A tyrosine sits on one of the helices of the ribosomal subunit interface protein from Sneathia, at a site it shares with a second tyrosine and several lysines. This protein is the target, and the binder is a nanobody.

Target sequence: MNVIVSGQHLKLTDALREYAIMKCKKVLKYCNNITEVKVMLSVEKTKSEGAVHHASATIYVAGKTINVECKDKSLYSAIDAMLDIMVRQVTKYKEIKNKK

Starting nanobody: QVQLQESGGGLVQAGGSLRLSCAASGNTFGIEFMGWYRQAPGKERELVAGILDNGNTAYADSVKGRFTISRDNAKNTVYLQMNSLKPEDTAVYYCAVQAATDDDGLDLEDYWGQGTQVTVSS

Predicted structure:
Amino acid sequence: MNVIVSGQHLKLTDALREYAIMKCKKVLKYCNNITEVKVMLSVEKTKSEGAVHHASATIYVAGKTINVECKDKSLYSAIDAMLDIMVRQVTKYKEIKNKK
Amino acid sequence: QVQLQESGGGLVQAGGSLRLSCAASGNTFGIEFMGWYRQAPGKERELVAGILDNGNTAYADSVKGRFTISRDNAKNTVYLQMNSLKPEDTAVYYCAVQAATDDDGLDLEDYWGQGTQVTVSS
């Protein structure tokens, strides 16, 4: 499985990139058919909330894609929330695929 | 700016234990992530364990169950308890944190310790 991390409107540091890679690799425990995960991290400054940190992932499995996104008050928290959503979505994908 | 002071490395026999410490000082406001990385000769630096200020942790599969990361937020200090050490754990271990370089907390920079050698003999 290949994990690619990109940043938009932020400096993607080595520590942040490696944290995202390590977290995303955990998804293999729930679905071993995943070939690639593309992660995009971004920060958006808003009028009402200050900085909003965004993490999104495109999960490539068996020639199909699963898209996940979330927002949080820090990039690390957004990555953690993204992993939880990724796990739920790949589990749902497997359940649907196993049904007739 | 953030300064990191590491300690606790050394030579140990396989099966032994070591405890690494890293204290962050300077402009430490808002440090969320603290982590330990390692680099063995001829290999890329890899994240070993990370911990957030809310207590959430991440571990490399190769160390899960053997290593425990913890932190003292009041002291801005992160610890790595390394048990059941194996020769393949031999590496230079680096402490890393991220800190903001601007008033809004949007520009993050990595700060790295000098590294401490851990050598596990068979």

All structures and binding outcomes here are computational predictions, and none has been measured. Numbering runs sequentially along each chain, without an antibody scheme. Each mutant is made from, and compared with, the best design so far, called the incumbent. Edited residues always belong to the binder, and the residues they contact belong to the target.

Problem. Leu52 in CDR2 rests against the target's Tyr19 and Tyr76, while Gln98 in CDR3 hydrogen-bonds to Thr13 and Tyr76. Are Leu52Arg and Gln98Leu together predicted to weaken binding?

Solution. Yes, and the mutant has no reliable placement. Arginine may suit the aromatic patch poorly, but either edit could be responsible.

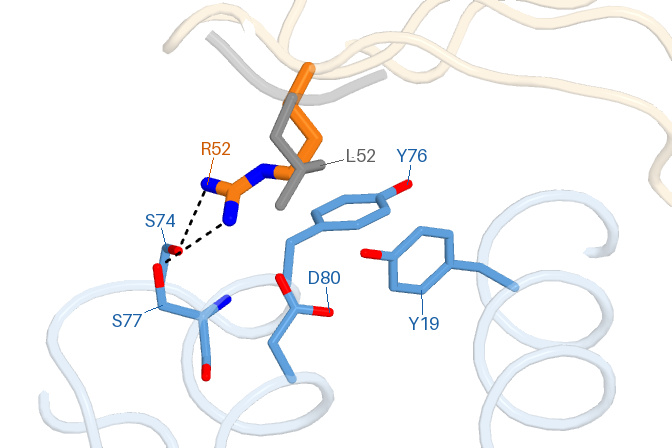
Leu52Arg is shown near the target's Tyr19, Tyr76 and Asp80, with the old side chain gray, the new one orange and target residues blue. Dashes in these pictures mark polar contacts in a single prediction; the text goes by what most predictions agree on, which may be fewer bonds.

Problem. Asp104 in CDR3 forms a salt bridge with Lys45. Does Asp104Ser improve predicted binding?

Solution. Yes, and this mutant becomes the incumbent. Serine only grazes Lys45, so the contacts do not explain the gain, though the bridge appears dispensable.

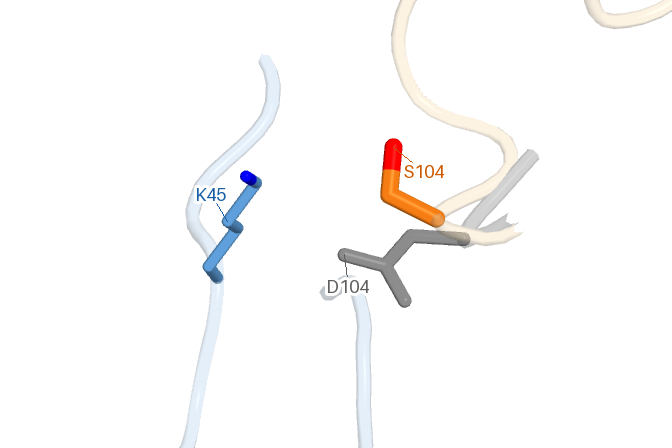
Asp104Ser is shown with the target's Lys45.

Problem. Gln98 lies against Tyr76 and hydrogen-bonds to it and Thr13. Say whether Gln98Gly is expected to compromise binding.

Solution. It is not; predicted binding strengthens, and the edit stays. Glycine hardly reaches Tyr76, and the binder's Asp110 now sits near the target's like-charged Asp14. Relief of crowding may outweigh the lost hydrogen bonds.

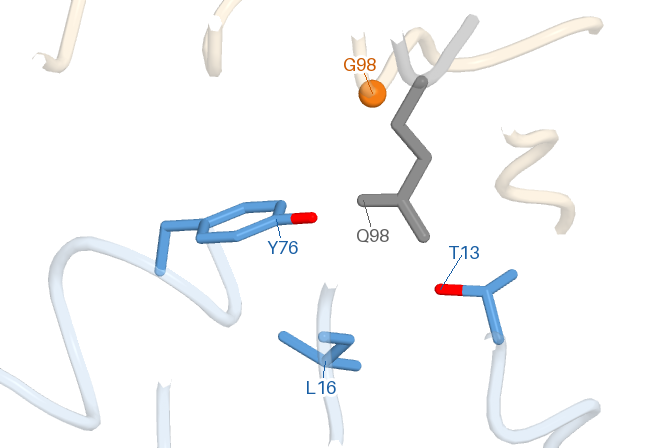
Gln98Gly is shown with the target's Thr13, Leu16 and Tyr76.

Problem. Asp110 in CDR3 hydrogen-bonds to Thr13 and the backbone of Asp14 and Ala15. Briefly, what does Asp110Thr do?

Solution. It impairs predicted binding. Threonine keeps only a contact with Ala15, and the binder's Ala58 leaves the target's Lys23. A carboxylate probably suits the exposed backbone amides at this helix's start, despite the nearby negative charge.

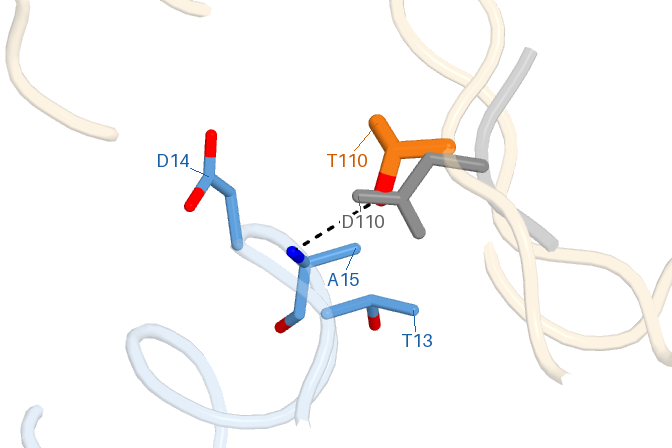
Asp110Thr is shown with the target's Thr13, Asp14 and Ala15.

Problem. Phe33 in CDR1 nestles against Ala15, Tyr19 and Tyr76, while Tyr59 in CDR2 brushes Met22. Should Phe33Glu with Tyr59Phe bind worse than the incumbent?

Solution. Yes, far worse by prediction, with no dependable pose. Burying a charge in a nonpolar patch is a plausible cause, although the edits are not separated.

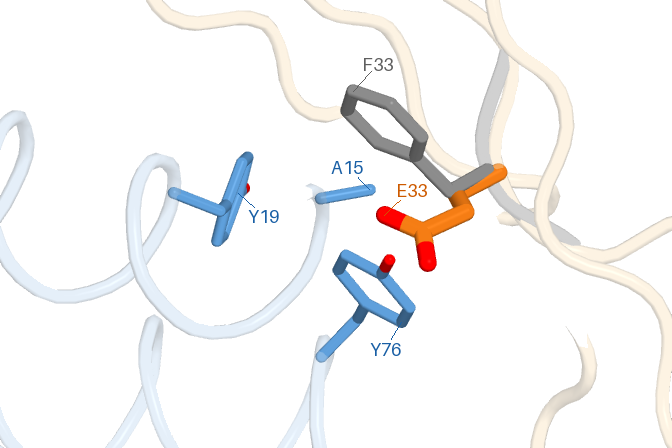
Phe33Glu, laid onto the earlier pose, is shown with the target's Ala15, Tyr19 and Tyr76.

Problem. Phe33 still contacts Ala15 and both tyrosines. Does Phe33Gly weaken modelled binding?

Solution. Yes, severely, and no convincing complex emerges. Removing the side chain presumably leaves a hole between the tyrosines.

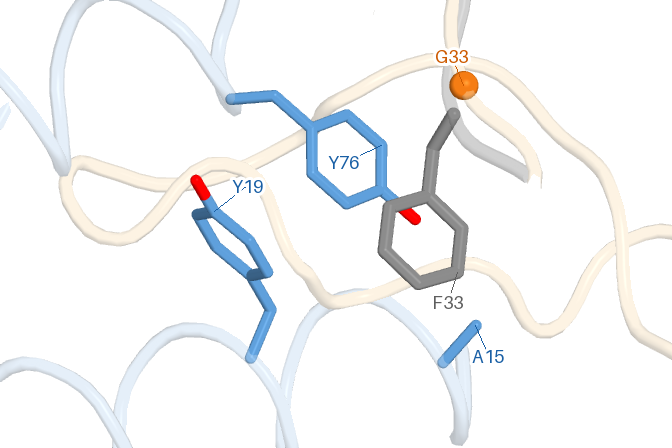
Phe33Gly, laid onto the earlier pose, is shown with the target's Ala15, Tyr19 and Tyr76.

Problem. Leu52 leans on Tyr19 and Tyr76. Does Leu52Trp improve predicted binding?

Solution. No, it makes it much worse, leaving the pose uncertain. Tryptophan is hydrophobic too, but probably too large for this space.

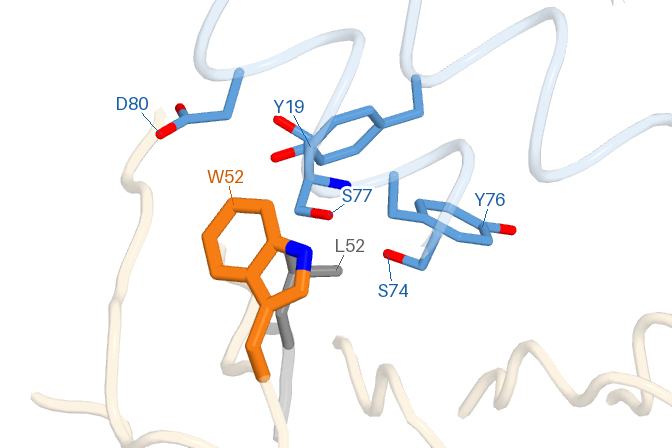
Leu52Trp is shown with the target's Tyr19, Tyr76 and Ser77.

Problem. Gly98 scarcely meets Tyr76, and Asp110 grips the stretch from Thr13 to Ala15. Say whether Gly98Arg with Asp110Gln compromises binding.

Solution. Predicted binding is badly compromised, and the placement is unreliable. Added bulk at 98, loss of the carboxylate at 110, or both could be responsible.

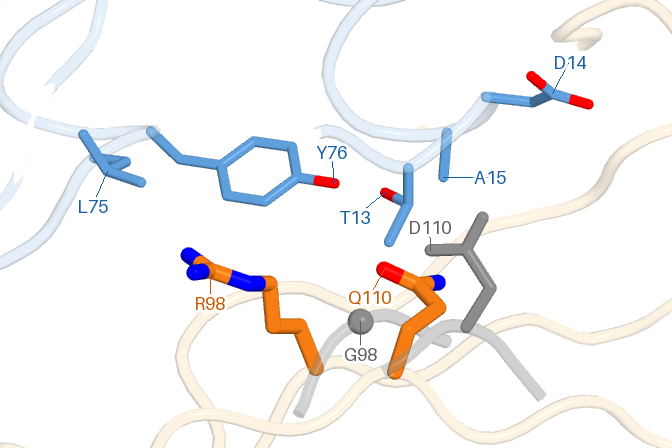
Gly98Arg and Asp110Gln are shown with the target's Thr13, Asp14, Ala15 and Tyr76.

Problem. Leu52 contacts both tyrosines, and Gly98 skims Tyr76. Briefly, what do Leu52Arg and Gly98Tyr do together?

Solution. They sharply impair predicted binding, with no trustworthy pose. Both add bulk beside Tyr76, which suggests crowding without singling out either edit.

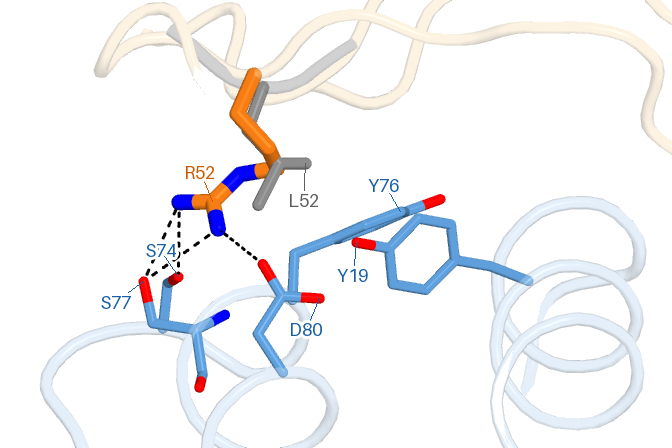
Leu52Arg is shown with the target's Tyr19, Tyr76 and Asp80.

Problem. Gly105 in CDR3 lightly touches His53. Should the Gly105Asp mutant bind worse than the incumbent?

Solution. No, it is predicted to bind about equally, so the incumbent stands. Aspartate only brushes Lys45. Gains elsewhere, including a bridge from the binder's Asp61 to Lys26, may offset losses such as the binder's Asp110 bond to Thr13.

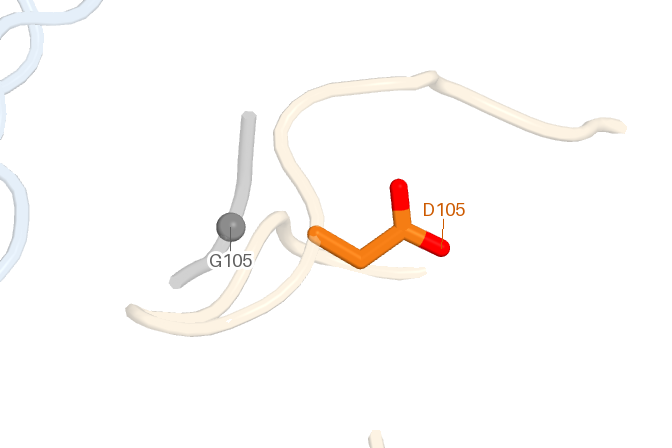
Gly105Asp is shown with the old binder laid onto the new pose and no target residue near enough to draw.

Problem. Phe29 in CDR1 makes no lasting contact with the target. Does Phe29Ser weaken binding?

Solution. No, predicted binding looks unaffected, and the edit is not kept. Serine also stays clear of the target, which probably explains the tolerance.

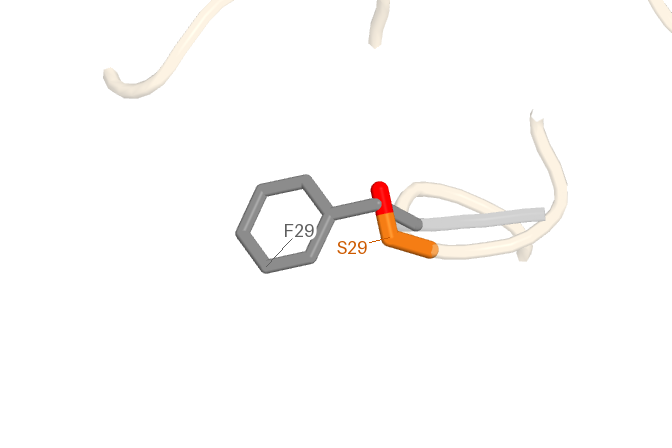
Phe29Ser is shown with no target residue near enough to draw.

Problem. Phe33 contacts Ala15 and both tyrosines, and Asn56 in CDR2 hydrogen-bonds to Asp80. Does Phe33Leu with Asn56His improve predicted binding?

Solution. No, it makes it worse. Leucine keeps the tyrosines but loses Ala15, and histidine forfeits the Asp80 bond. The binder's Thr57 and Ala58 also leave the target's Lys23. These losses may outweigh new contacts with Lys26, but neither edit can be blamed alone.

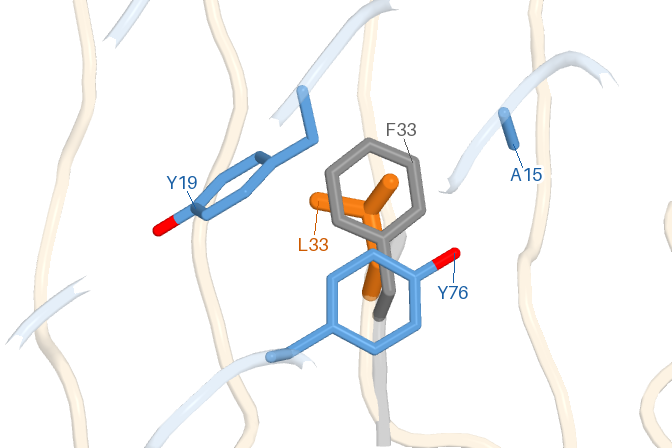
Phe33Leu is shown with the target's Ala15, Tyr19 and Tyr76.

Problem. Tyr59 makes only glancing contact with Met22. Say whether Tyr59Arg compromises binding.

Solution. No, predicted binding is intact, though the incumbent stays. Arginine merely skims Met22 and Lys26, so this side chain seems to matter little.

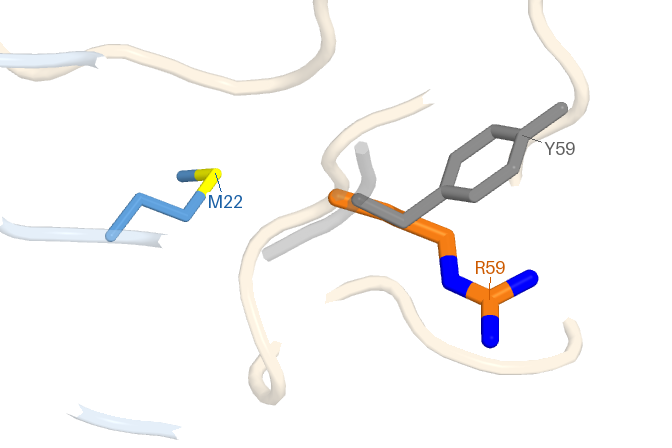
Tyr59Arg is shown with the target's Met22.

Problem. Phe33 sits against Ala15, Tyr19 and Tyr76. Briefly, what does Phe33Met do?

Solution. It improves predicted binding and is carried forward. Methionine keeps both tyrosines and lets go of Ala15. The binder's Arg45 gains a salt bridge to the target's Glu18, and the binder's Asp61 and Tyr59 backbone engage Lys26, while its Glu32 loses a bond to Ser74. A flexible, unbranched chain may let the binder settle more comfortably.

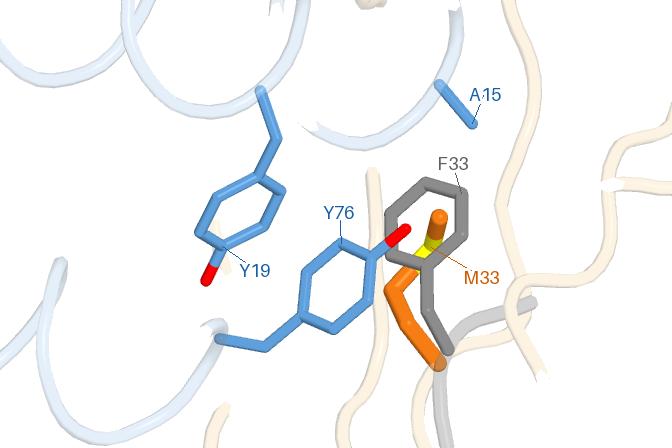
Phe33Met is shown with the target's Ala15, Tyr19 and Tyr76.

Problem. Met33 lies against Tyr19 and Tyr76. Should the Met33Ile mutant bind worse than the incumbent?

Solution. Yes, far worse by prediction. Isoleucine reaches both tyrosines, but the binder's Ala58 leaves Tyr19 and its Trp112 leaves Asp14 and Ala15. Branching close to the backbone may upset the surrounding fit.

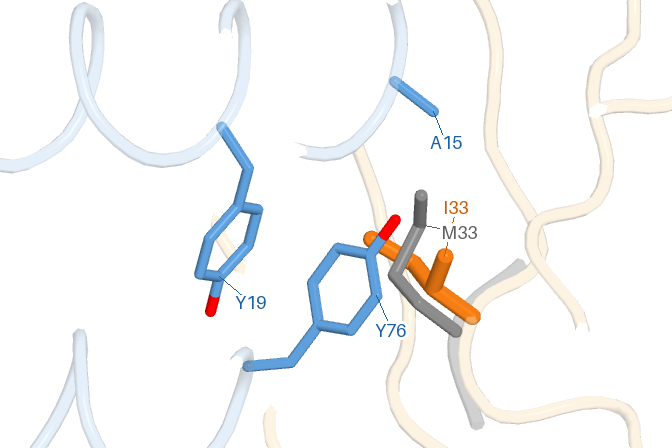
Met33Ile is shown with the target's Ala15, Tyr19 and Tyr76.

Problem. Gly98 has only a faint contact with Tyr76. Does Gly98Lys weaken modelled binding?

Solution. Yes, greatly, and no credible pose is found. A long, charged side chain probably cannot fit this tight spot.

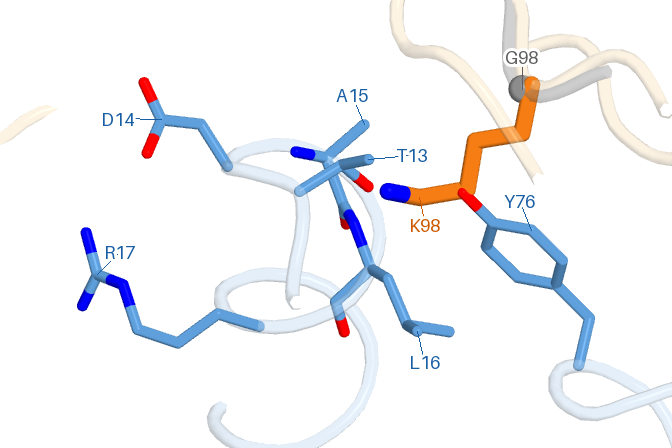
Gly98Lys, laid onto the earlier pose, is shown with the target's Thr13, Leu16, Arg17 and Tyr76.

Problem. Glu32 in CDR1 rests on Ser74, and Ala58 in CDR2 on Tyr19. Does Glu32Gln with Ala58Ser improve predicted binding?

Solution. Yes, and both edits join the incumbent. Glutamine contacts Tyr76 as well as Ser74, while serine hydrogen-bonds to Tyr19 and Lys23. The small hydroxyl plausibly suits those polar side-chain tips, but the credit cannot be divided.

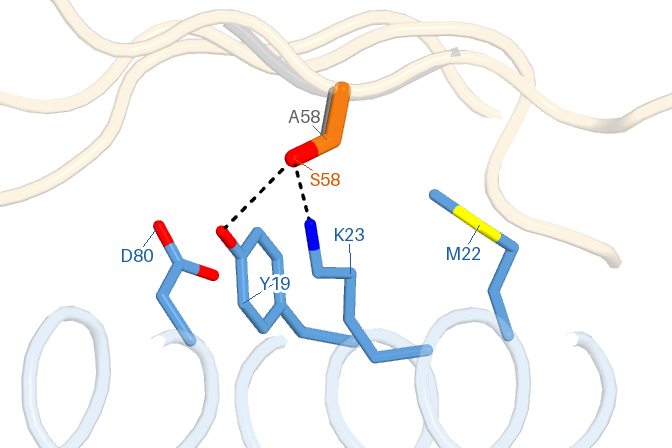
Ala58Ser is shown with the target's Tyr19, Met22, Lys23 and Asp80.

Problem. Thr101 in CDR3 has no persistent target contact. Say whether Thr101Val compromises binding.

Solution. No, predicted binding holds level, and the incumbent stands. Valine makes no steady contact either. The binder's Glu109 loses its salt bridge to Lys11, apparently at little cost.

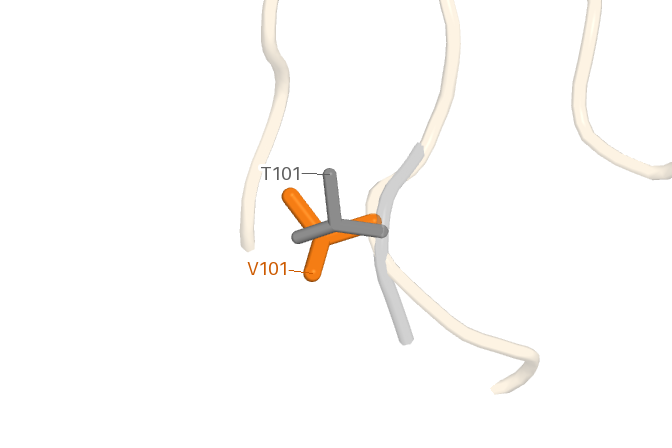
Thr101Val is shown with no target residue near enough to draw.

Problem. Ser104 grazes Ala51 and His53. Briefly, what does the reversal Ser104Asp do?

Solution. It has no clear predicted effect, so serine stays. The salt bridge to Lys45 returns without benefit, perhaps because water competes for both charges. Serine's earlier advantage seems to depend on the surrounding design.

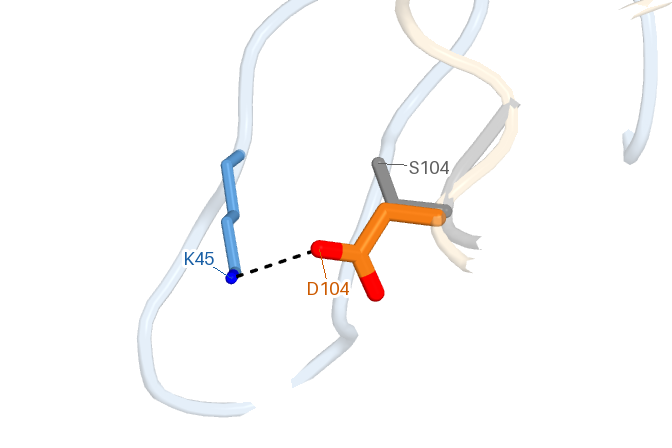
Ser104Asp is shown with the target's Lys45.

The best design carries Glu32Gln, Phe33Met, Ala58Ser, Gln98Gly and Asp104Ser. It is predicted to bind far better than the starting nanobody, with a confidently modelled interface.

Its sequence: QVQLQESGGGLVQAGGSLRLSCAASGNTFGIQMMGWYRQAPGKERELVAGILDNGNTSYADSVKGRFTISRDNAKNTVYLQMNSLKPEDTAVYYCAVGAATDDSGLDLEDYWGQGTQVTVSS

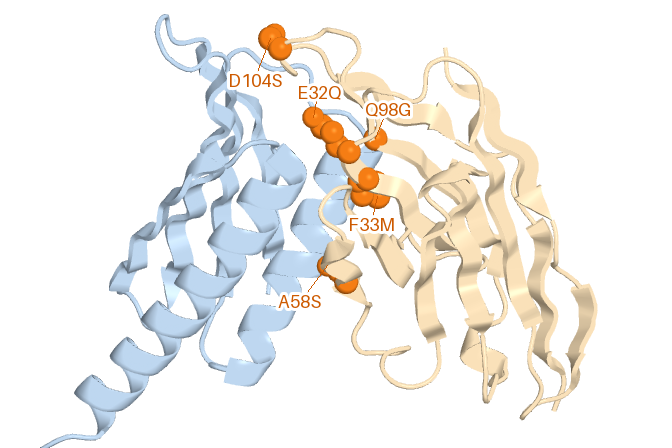
The final complex is shown with the target pale blue, the binder pale orange and the changed side chains as orange spheres.

The predictions favor a binder that fits closely around the target's Tyr19 and Tyr76. Binder position 33 does best with flexible, nonpolar methionine, position 52 with leucine, and position 98 with glycine. Neutral glutamine at 32 and a small hydroxyl at 58 are favored as a pair, while aspartate at 110 suits the backbone of the target's Asp14 and Ala15.

The binder's framework completes the modelled interface, although none of these residues is varied. Its Tyr37, Leu47 and Trp112 cover the helix from Asp14 to Met22, its Arg45 pairs with Asp14 and Glu18, and its Asp61 pairs with Lys26 and Lys29. Binder positions 29, 59, 101 and 105 tolerate the single edits tried, and a salt bridge from 104 brings no predicted gain.

The predictions argue against glycine or isoleucine at 33, tryptophan at 52, lysine at 98 and threonine at 110. More broadly, they suggest keeping extra bulk and buried charge away from the target's two tyrosines.